Interviewer: The target is a bacterial DUF4031 domain-containing protein, possibly a single domain of it: MAVLIDPPRWPAWGTVFAHLVSDVSLDELHAFASANGVPRAAFDLDHYDVPERLYDALVAAGAEPVRETELIRRLIASGLRVRAVDRR

The starting design is a 66-residue minibinder: HKLVYKYYDPENGDLFIYLYDLETGKTTLIFQVNLSDGEGDSEEELEEIIEYFFESAERLMNLEQQ

Co-folded model of the target and the binder:
Amino acid sequence: MAVLIDPPRWPAWGTVFAHLVSDVSLDELHAFASANGVPRAAFDLDHYDVPERLYDALVAAGAEPVRETELIRRLIASGLRVRAVDRR
Amino acid sequence: HKLVYKYYDPENGDLFIYLYDLETGKTTLIFQVNLSDGEGDSEEELEEIIEYFFESAERLMNLEQQ
């Protein structure tokens, strides 16, 4: 089962961000993020926002690089996706 | 101050996400993706996928502007 990362494309703070998700569990995602220097403040319900500078290290640590569409389809299929209308 | 908006073209399955800068009047295409390679998507799943991409752009823009 996998931690997934898509290409960094979302502009903010002078760089671009990718999404880091798990298709297994949030516990897996949090453990992976913590072990690899991704701050918990970057977490948004079902993913971490990670900057481009961390992309290579995260892939080297085991994040599976996938296209943006594959990432979201796998996240939905895992049951971990949190829609904006479902936020509390 | 900036706004995010989206356009989805159902004829070819392209989703476009733009950033509009209210101070300069500039529009920038920040993301484009074709969704047709997910053949078999239900209308509900397609809407959820489009929502995901829009939320991705909007979330970071809103945080940056805080």

What is the site like?

Designer: The target offers nonpolar surface around Trp10, Trp13, Phe17 and Ile72, alongside His19, acidic Asp44, Asp49 and Glu68, and basic Arg67, Arg73, Arg81 and Arg83. The binder meets it with a helix, strands and a loop. All structures and binding effects here are computed estimates that experiments would have to confirm.

Interviewer: Each trial builds on the reference, the best design so far. What do L35W, G38E and E48Q do?

Designer: They are predicted to weaken binding and are dropped. In the binder's loop, Glu38 gains salt bridges to target Arg67 and Arg73, but position 35 loses its backbone hydrogen bond to Arg73. On the helix, Gln48 keeps target Ile76 while letting go of Arg81 and Arg83. The losses may outweigh the new bridges.

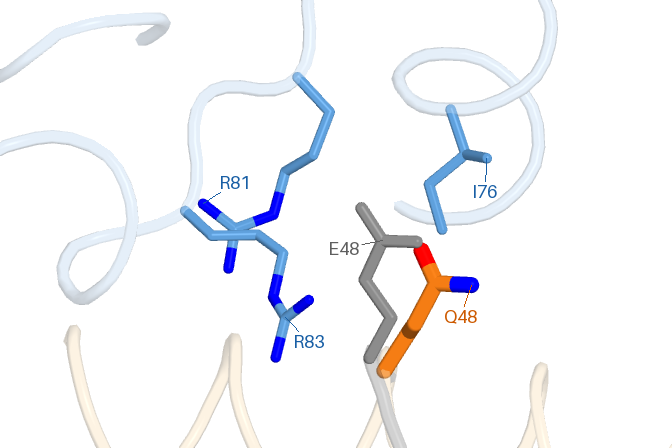
E48Q is shown with the old side chain gray, the new one orange, and target Ile76, Arg81 and Arg83 blue. Each close-up shows one of several predicted models, with close polar atoms joined by dashes; only those that persist from model to model count as bonds in the text.

Interviewer: What about E48R and S56D, both on the helix?

Designer: This pair is predicted to impair binding, so the reference stands. Binder Arg48 loses target Arg81 and Arg83. Binder Asp56 adds a hydrogen bond to target His47, but gives up Trp10 and lies near Asp49. Like charges may repel at both positions.

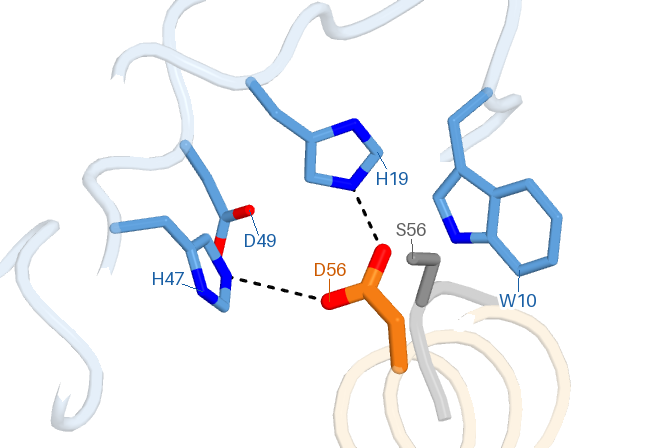
S56D is shown with target Trp10, His19, His47 and Asp49.

Interviewer: And the helix edits E55W and R59H?

Designer: They are predicted to weaken binding, and neither is kept. Binder Glu55 forms salt bridges with target Arg81 and Arg87, which tryptophan cannot replace. Binder His59 hydrogen-bonds to target Asp44 and Asp49 but lacks arginine's bridge to Asp44. Lost charge pairing is a plausible cause.

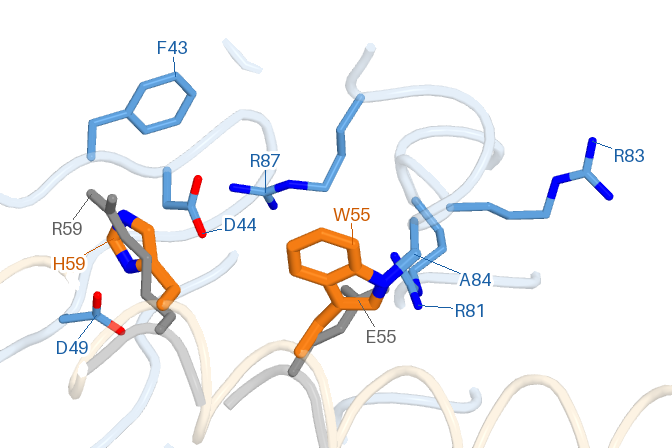
R59H and E55W appear with target Asp44, Asp49, Arg81, Ala84 and Arg87.

Interviewer: How do Y52F and S56T fare?

Designer: Together they are predicted to improve binding, making a new reference. In the binder's helix, Phe52 gives up tyrosine's hydrogen bonds to target Asp6 and His19 but adds contact with His47 and Leu75. Binder Thr56 keeps serine's hydrogen bond to target His19 and also rests against it. Closer nonpolar packing may help, though neither edit is tested alone.

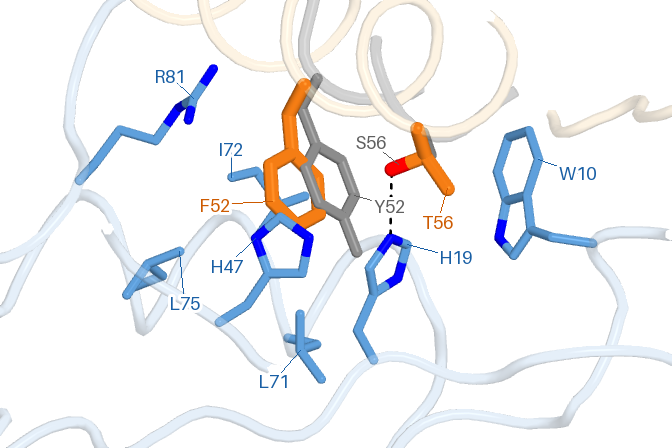
Y52F and S56T are shown among target Trp10, His19, His47, Leu71, Ile72 and Leu75.

Interviewer: What happens with Q32N and E39Q?

Designer: They are predicted to leave binding about the same and are not adopted. On a binder strand, position 32 goes from grazing target Arg9 to a backbone hydrogen bond with it, while loop position 39 has no lasting contact either way. Elsewhere, binder Glu51 loses its bridge to target Arg83.

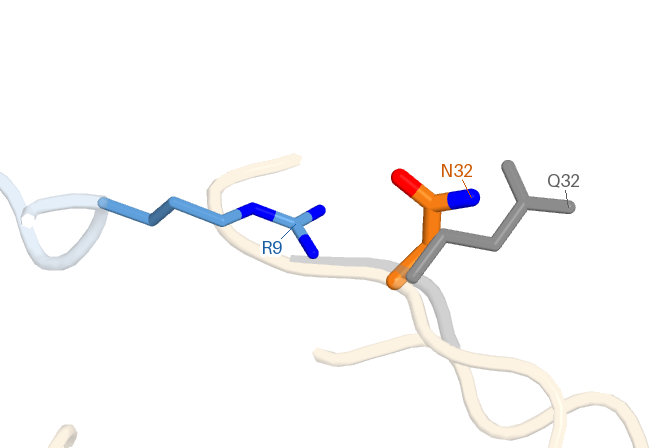
Q32N is shown beside target Arg9.

Interviewer: And L35R with F53Y?

Designer: That trial is predicted to impair binding greatly and is discarded. Binder loop position 35 loses its backbone bond to target Arg73. On the helix, Tyr53 keeps phenylalanine's contacts with target Trp10, Glu68 and Ile72 and adds hydrogen bonds to the backbone of Glu68 and Thr69. Burying a hydroxyl may be costly, but the loop edit could equally be responsible.

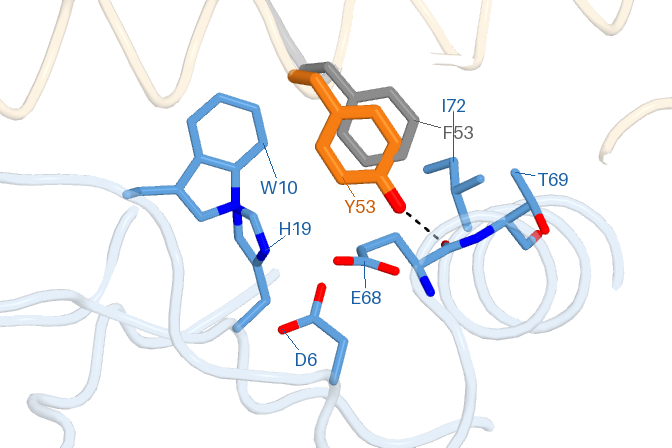
F53Y appears with target Trp10, His19, Glu68, Thr69 and Ile72.

Interviewer: What of E23N, V33T and E64Q?

Designer: These are predicted to strengthen binding, and all enter the reference. On the binder's strand, Val33 only brushes target Thr69, whereas the similarly sized Thr33 lies against Glu68 and hydrogen-bonds to it. Helix residue Gln64 retains glutamate's contacts with target Ala12 and Trp13, and loop position 23 stays off the interface. The new bond or the reduced negative charge could contribute.

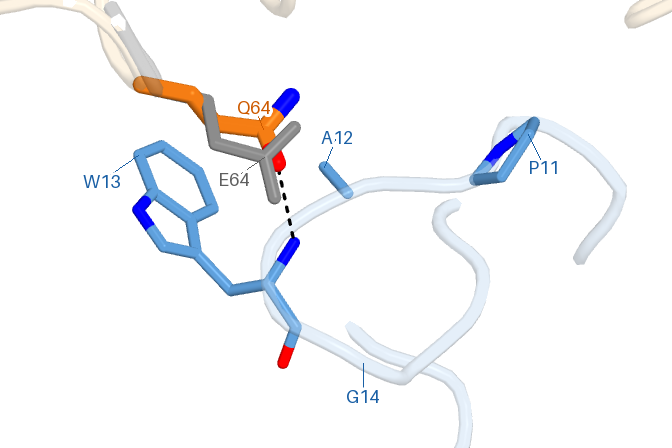
E64Q is shown with target Pro11, Ala12, Trp13 and Gly14.

Interviewer: How about L63V and Q64G, at the helix's end?

Designer: They are predicted to weaken binding, so both are dropped. Binder Val63 loses leucine's contact with target Trp13. Binder Gly64 gives up target Ala12 and the hydrogen bond to Trp13's backbone. The shorter residues apparently lack the reach.

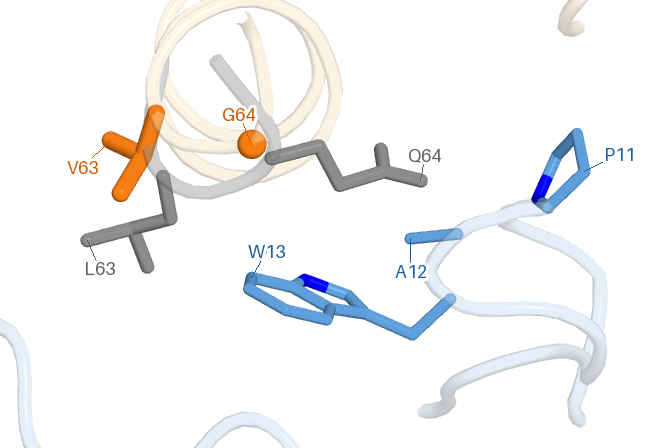
Q64G and L63V appear beside target Pro11, Ala12 and Trp13.

Interviewer: What do the helix edits E44D and L60F do?

Designer: The combination is predicted to impair binding and is not kept. Binder Phe60 reaches target Trp10, Phe17 and Asp49, beyond leucine's contact with Ala12. However, the shorter binder Asp44 loses the bridge to target Arg83, and binder Ile17 and Ile30 lose target Trp10 and Pro11. The trial cannot separate these effects.

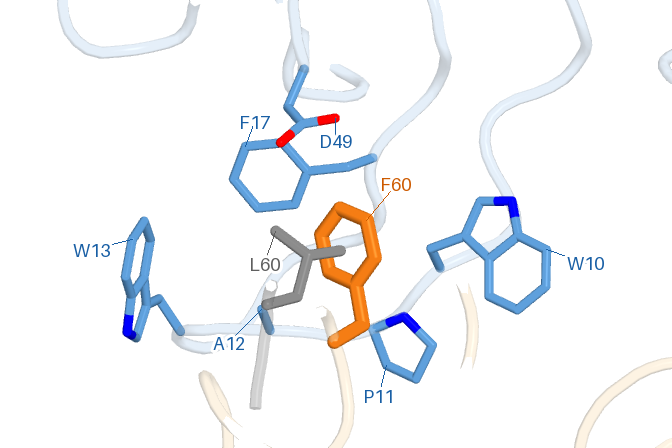
L60F is shown with target Trp10, Ala12, Trp13, Phe17 and Asp49.

Interviewer: And L46K with E55D?

Designer: Binding is predicted to be essentially unchanged, and the reference stays. Binder helix position 46 makes no stable contact before or after. Binder Asp55 loses the bridge to target Arg87 but holds Arg81, suggesting that a shorter acid suffices.

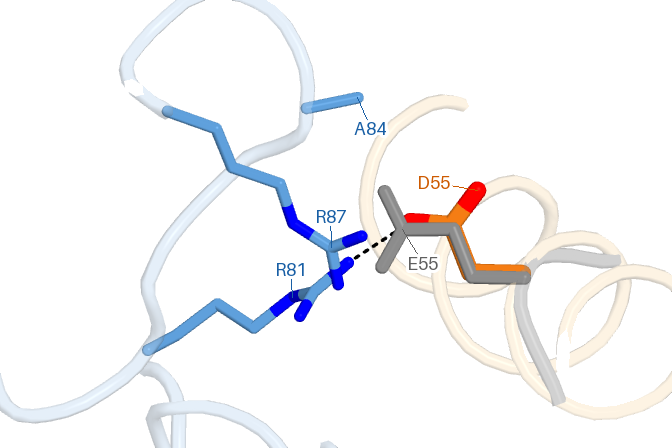
E55D appears with target Arg81, Ala84 and Arg87.

Interviewer: What comes of F31D and L35H?

Designer: They are predicted to weaken binding sharply and are rejected. In the reference, binder strand residue Phe31 lies against target Arg9, Trp10 and Glu68, and loop residue Leu35 has its backbone bond to target Arg73. The variant cannot be placed reliably, so its contacts are unknown. Replacing an aromatic ring with an acid near target Glu68 is plausibly costly.

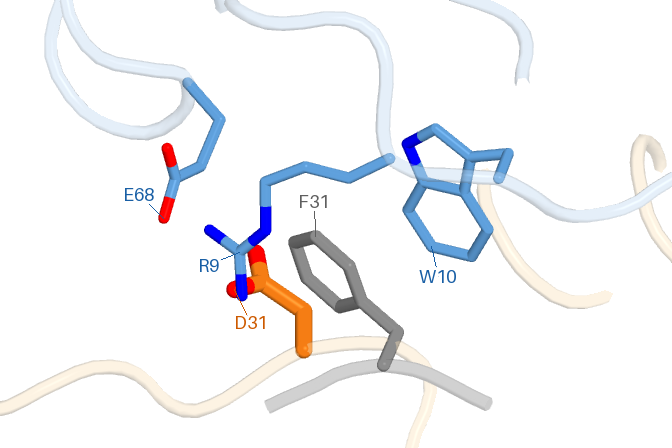
F31D, laid onto the earlier design's pose, is shown with target Arg9, Trp10 and Glu68.

Interviewer: How do D37L and E44Y compare?

Designer: They are predicted to impair binding and are left out. Binder loop residue Asp37 bridges target Arg67 and Arg73 and hydrogen-bonds to Thr69, while binder Glu44 bridges target Arg83. Neither uncharged replacement keeps a regular contact, which probably explains the decline.

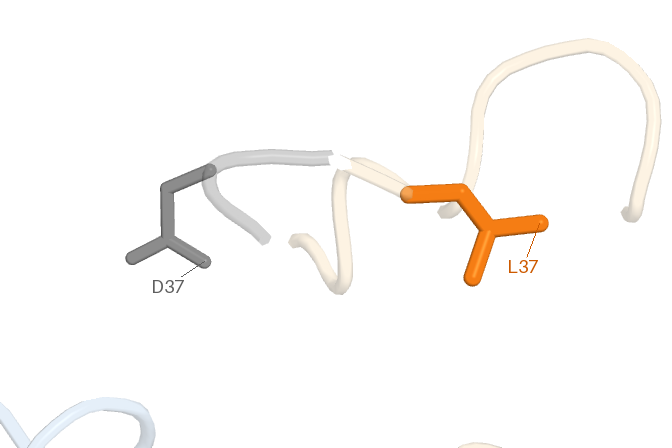
D37L is shown with the old binder laid onto the new pose and no target residue close enough to draw.

Interviewer: What about F53G and R59K?

Designer: This pair is predicted to impair binding severely, so the reference holds. Binder Gly53 loses target Glu68 and Ile72 and scarcely reaches Trp10. Binder Lys59 preserves arginine's bridges to target Asp44 and Asp49. The missing ring is therefore the likelier cause, though it is not isolated.

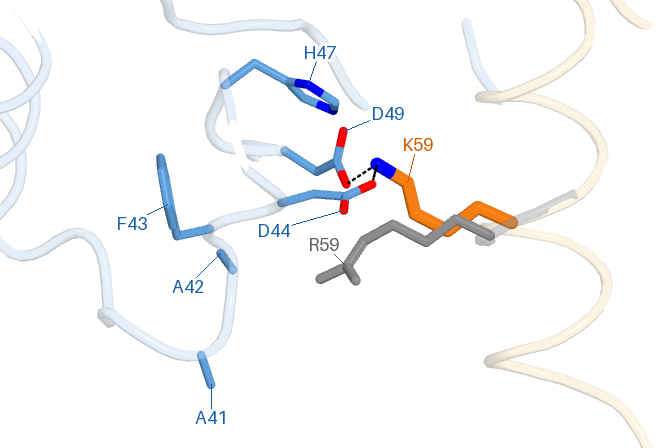
R59K appears with target Ala41, Asp44, His47 and Asp49.

Interviewer: And A57G with L60F?

Designer: These helix edits are predicted to improve binding, and both are carried forward. Binder Gly57 largely gives up alanine's contact with target Trp10, while binder Phe60 extends from target Ala12 to Trp10, Trp13, Phe17 and Asp49. Since L60F fares worse alongside E44D, the accompanying edit matters. Removing alanine's methyl may make room for the ring.

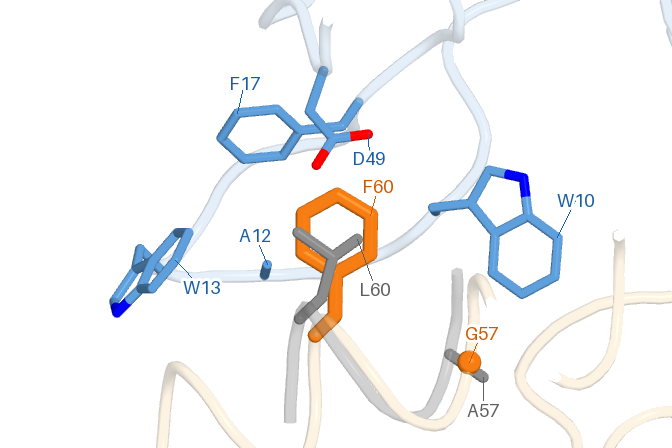
L60F and A57G are shown with target Trp10, Ala12, Trp13, Phe17 and Asp49.

Interviewer: What follows from G38S, E45D and F60Y?

Designer: They are predicted to weaken binding greatly, and none is kept. Binder Tyr60 gains a hydrogen bond to target Asp49 but loses Trp13. Loop residue Ser38 makes fuller contact with target Arg73, and helix position 45 remains peripheral. Binder Glu51 also loses target Arg83, but these contacts do not readily explain so large a drop.

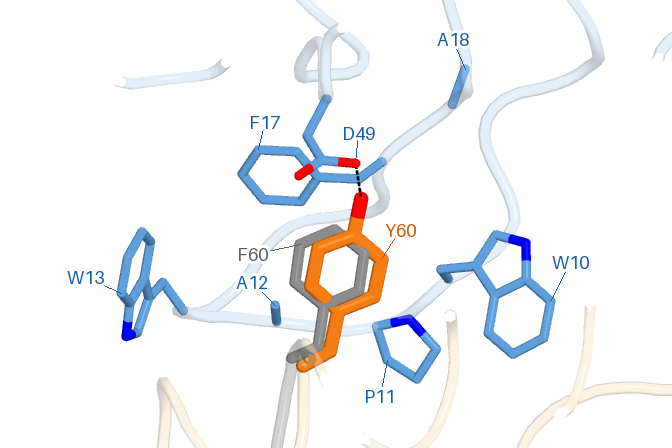
F60Y appears with target Trp10, Ala12, Trp13, Phe17 and Asp49.

Interviewer: How about E55I and Q64M?

Designer: They are predicted to impair binding, leaving the reference in place. Binder Ile55 still touches target Ala84 but loses the bond to its backbone and the bridge to Arg81. Binder Met64 keeps target Ala12 but loses Trp13, including the backbone bond. Both helix positions seem to benefit from polar groups.

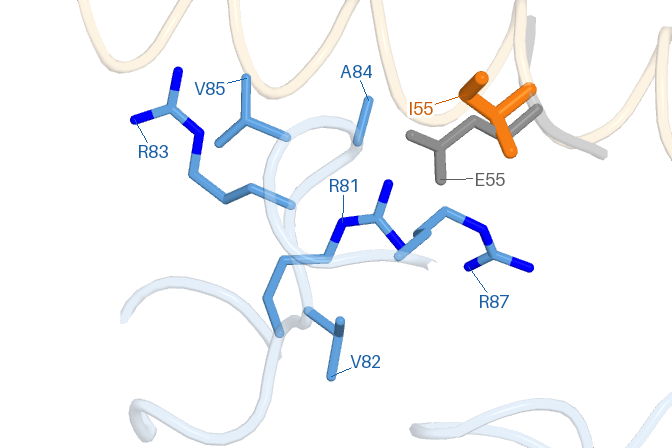
E55I is shown with target Arg81, Arg83, Ala84 and Arg87.

Interviewer: Which design is best overall?

Designer: The one carrying E23N, V33T, Y52F, S56T, A57G, L60F and E64Q, which together are predicted to strengthen binding greatly over the start: HKLVYKYYDPENGDLFIYLYDLNTGKTTLIFQTNLSDGEGDSEEELEEIIEFFFETGERFMNLQQQ

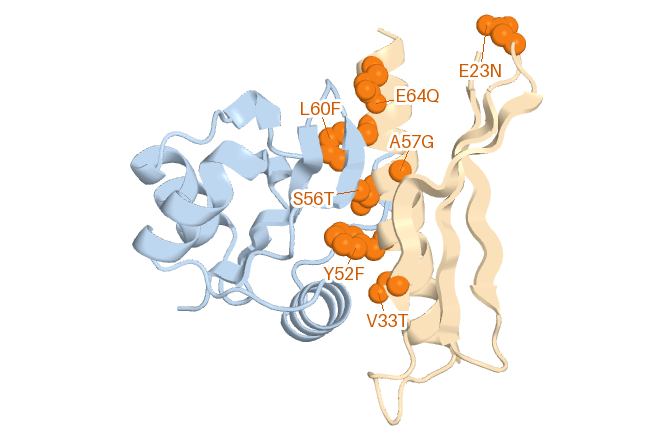
The final complex shows the target pale blue, the binder pale orange, and side chains differing from the start as orange spheres.

Interviewer: What does this target want from a binder?

Designer: The predictions favor binder phenylalanines at 31, 53 and 60 around target Trp10, and at 52 against target Leu71 and Ile72, with Gly57 accompanying Phe60. They favor hydrogen-bonding binder threonines at 33 and 56, and the reach of Leu63 and Gln64 toward target Trp13. Binder acids at 37, 48 and 55 suit the target's arginines, and a positive charge at 59 suits target Asp44 and Asp49.

They disfavor tyrosine at binder positions 52, 53 and 60, removing the rings at 31 or 53, an acid at 56, uncharged replacements at 37 or 55, and replacing Leu35. Because every trial combines edits, each single-position preference remains an inference.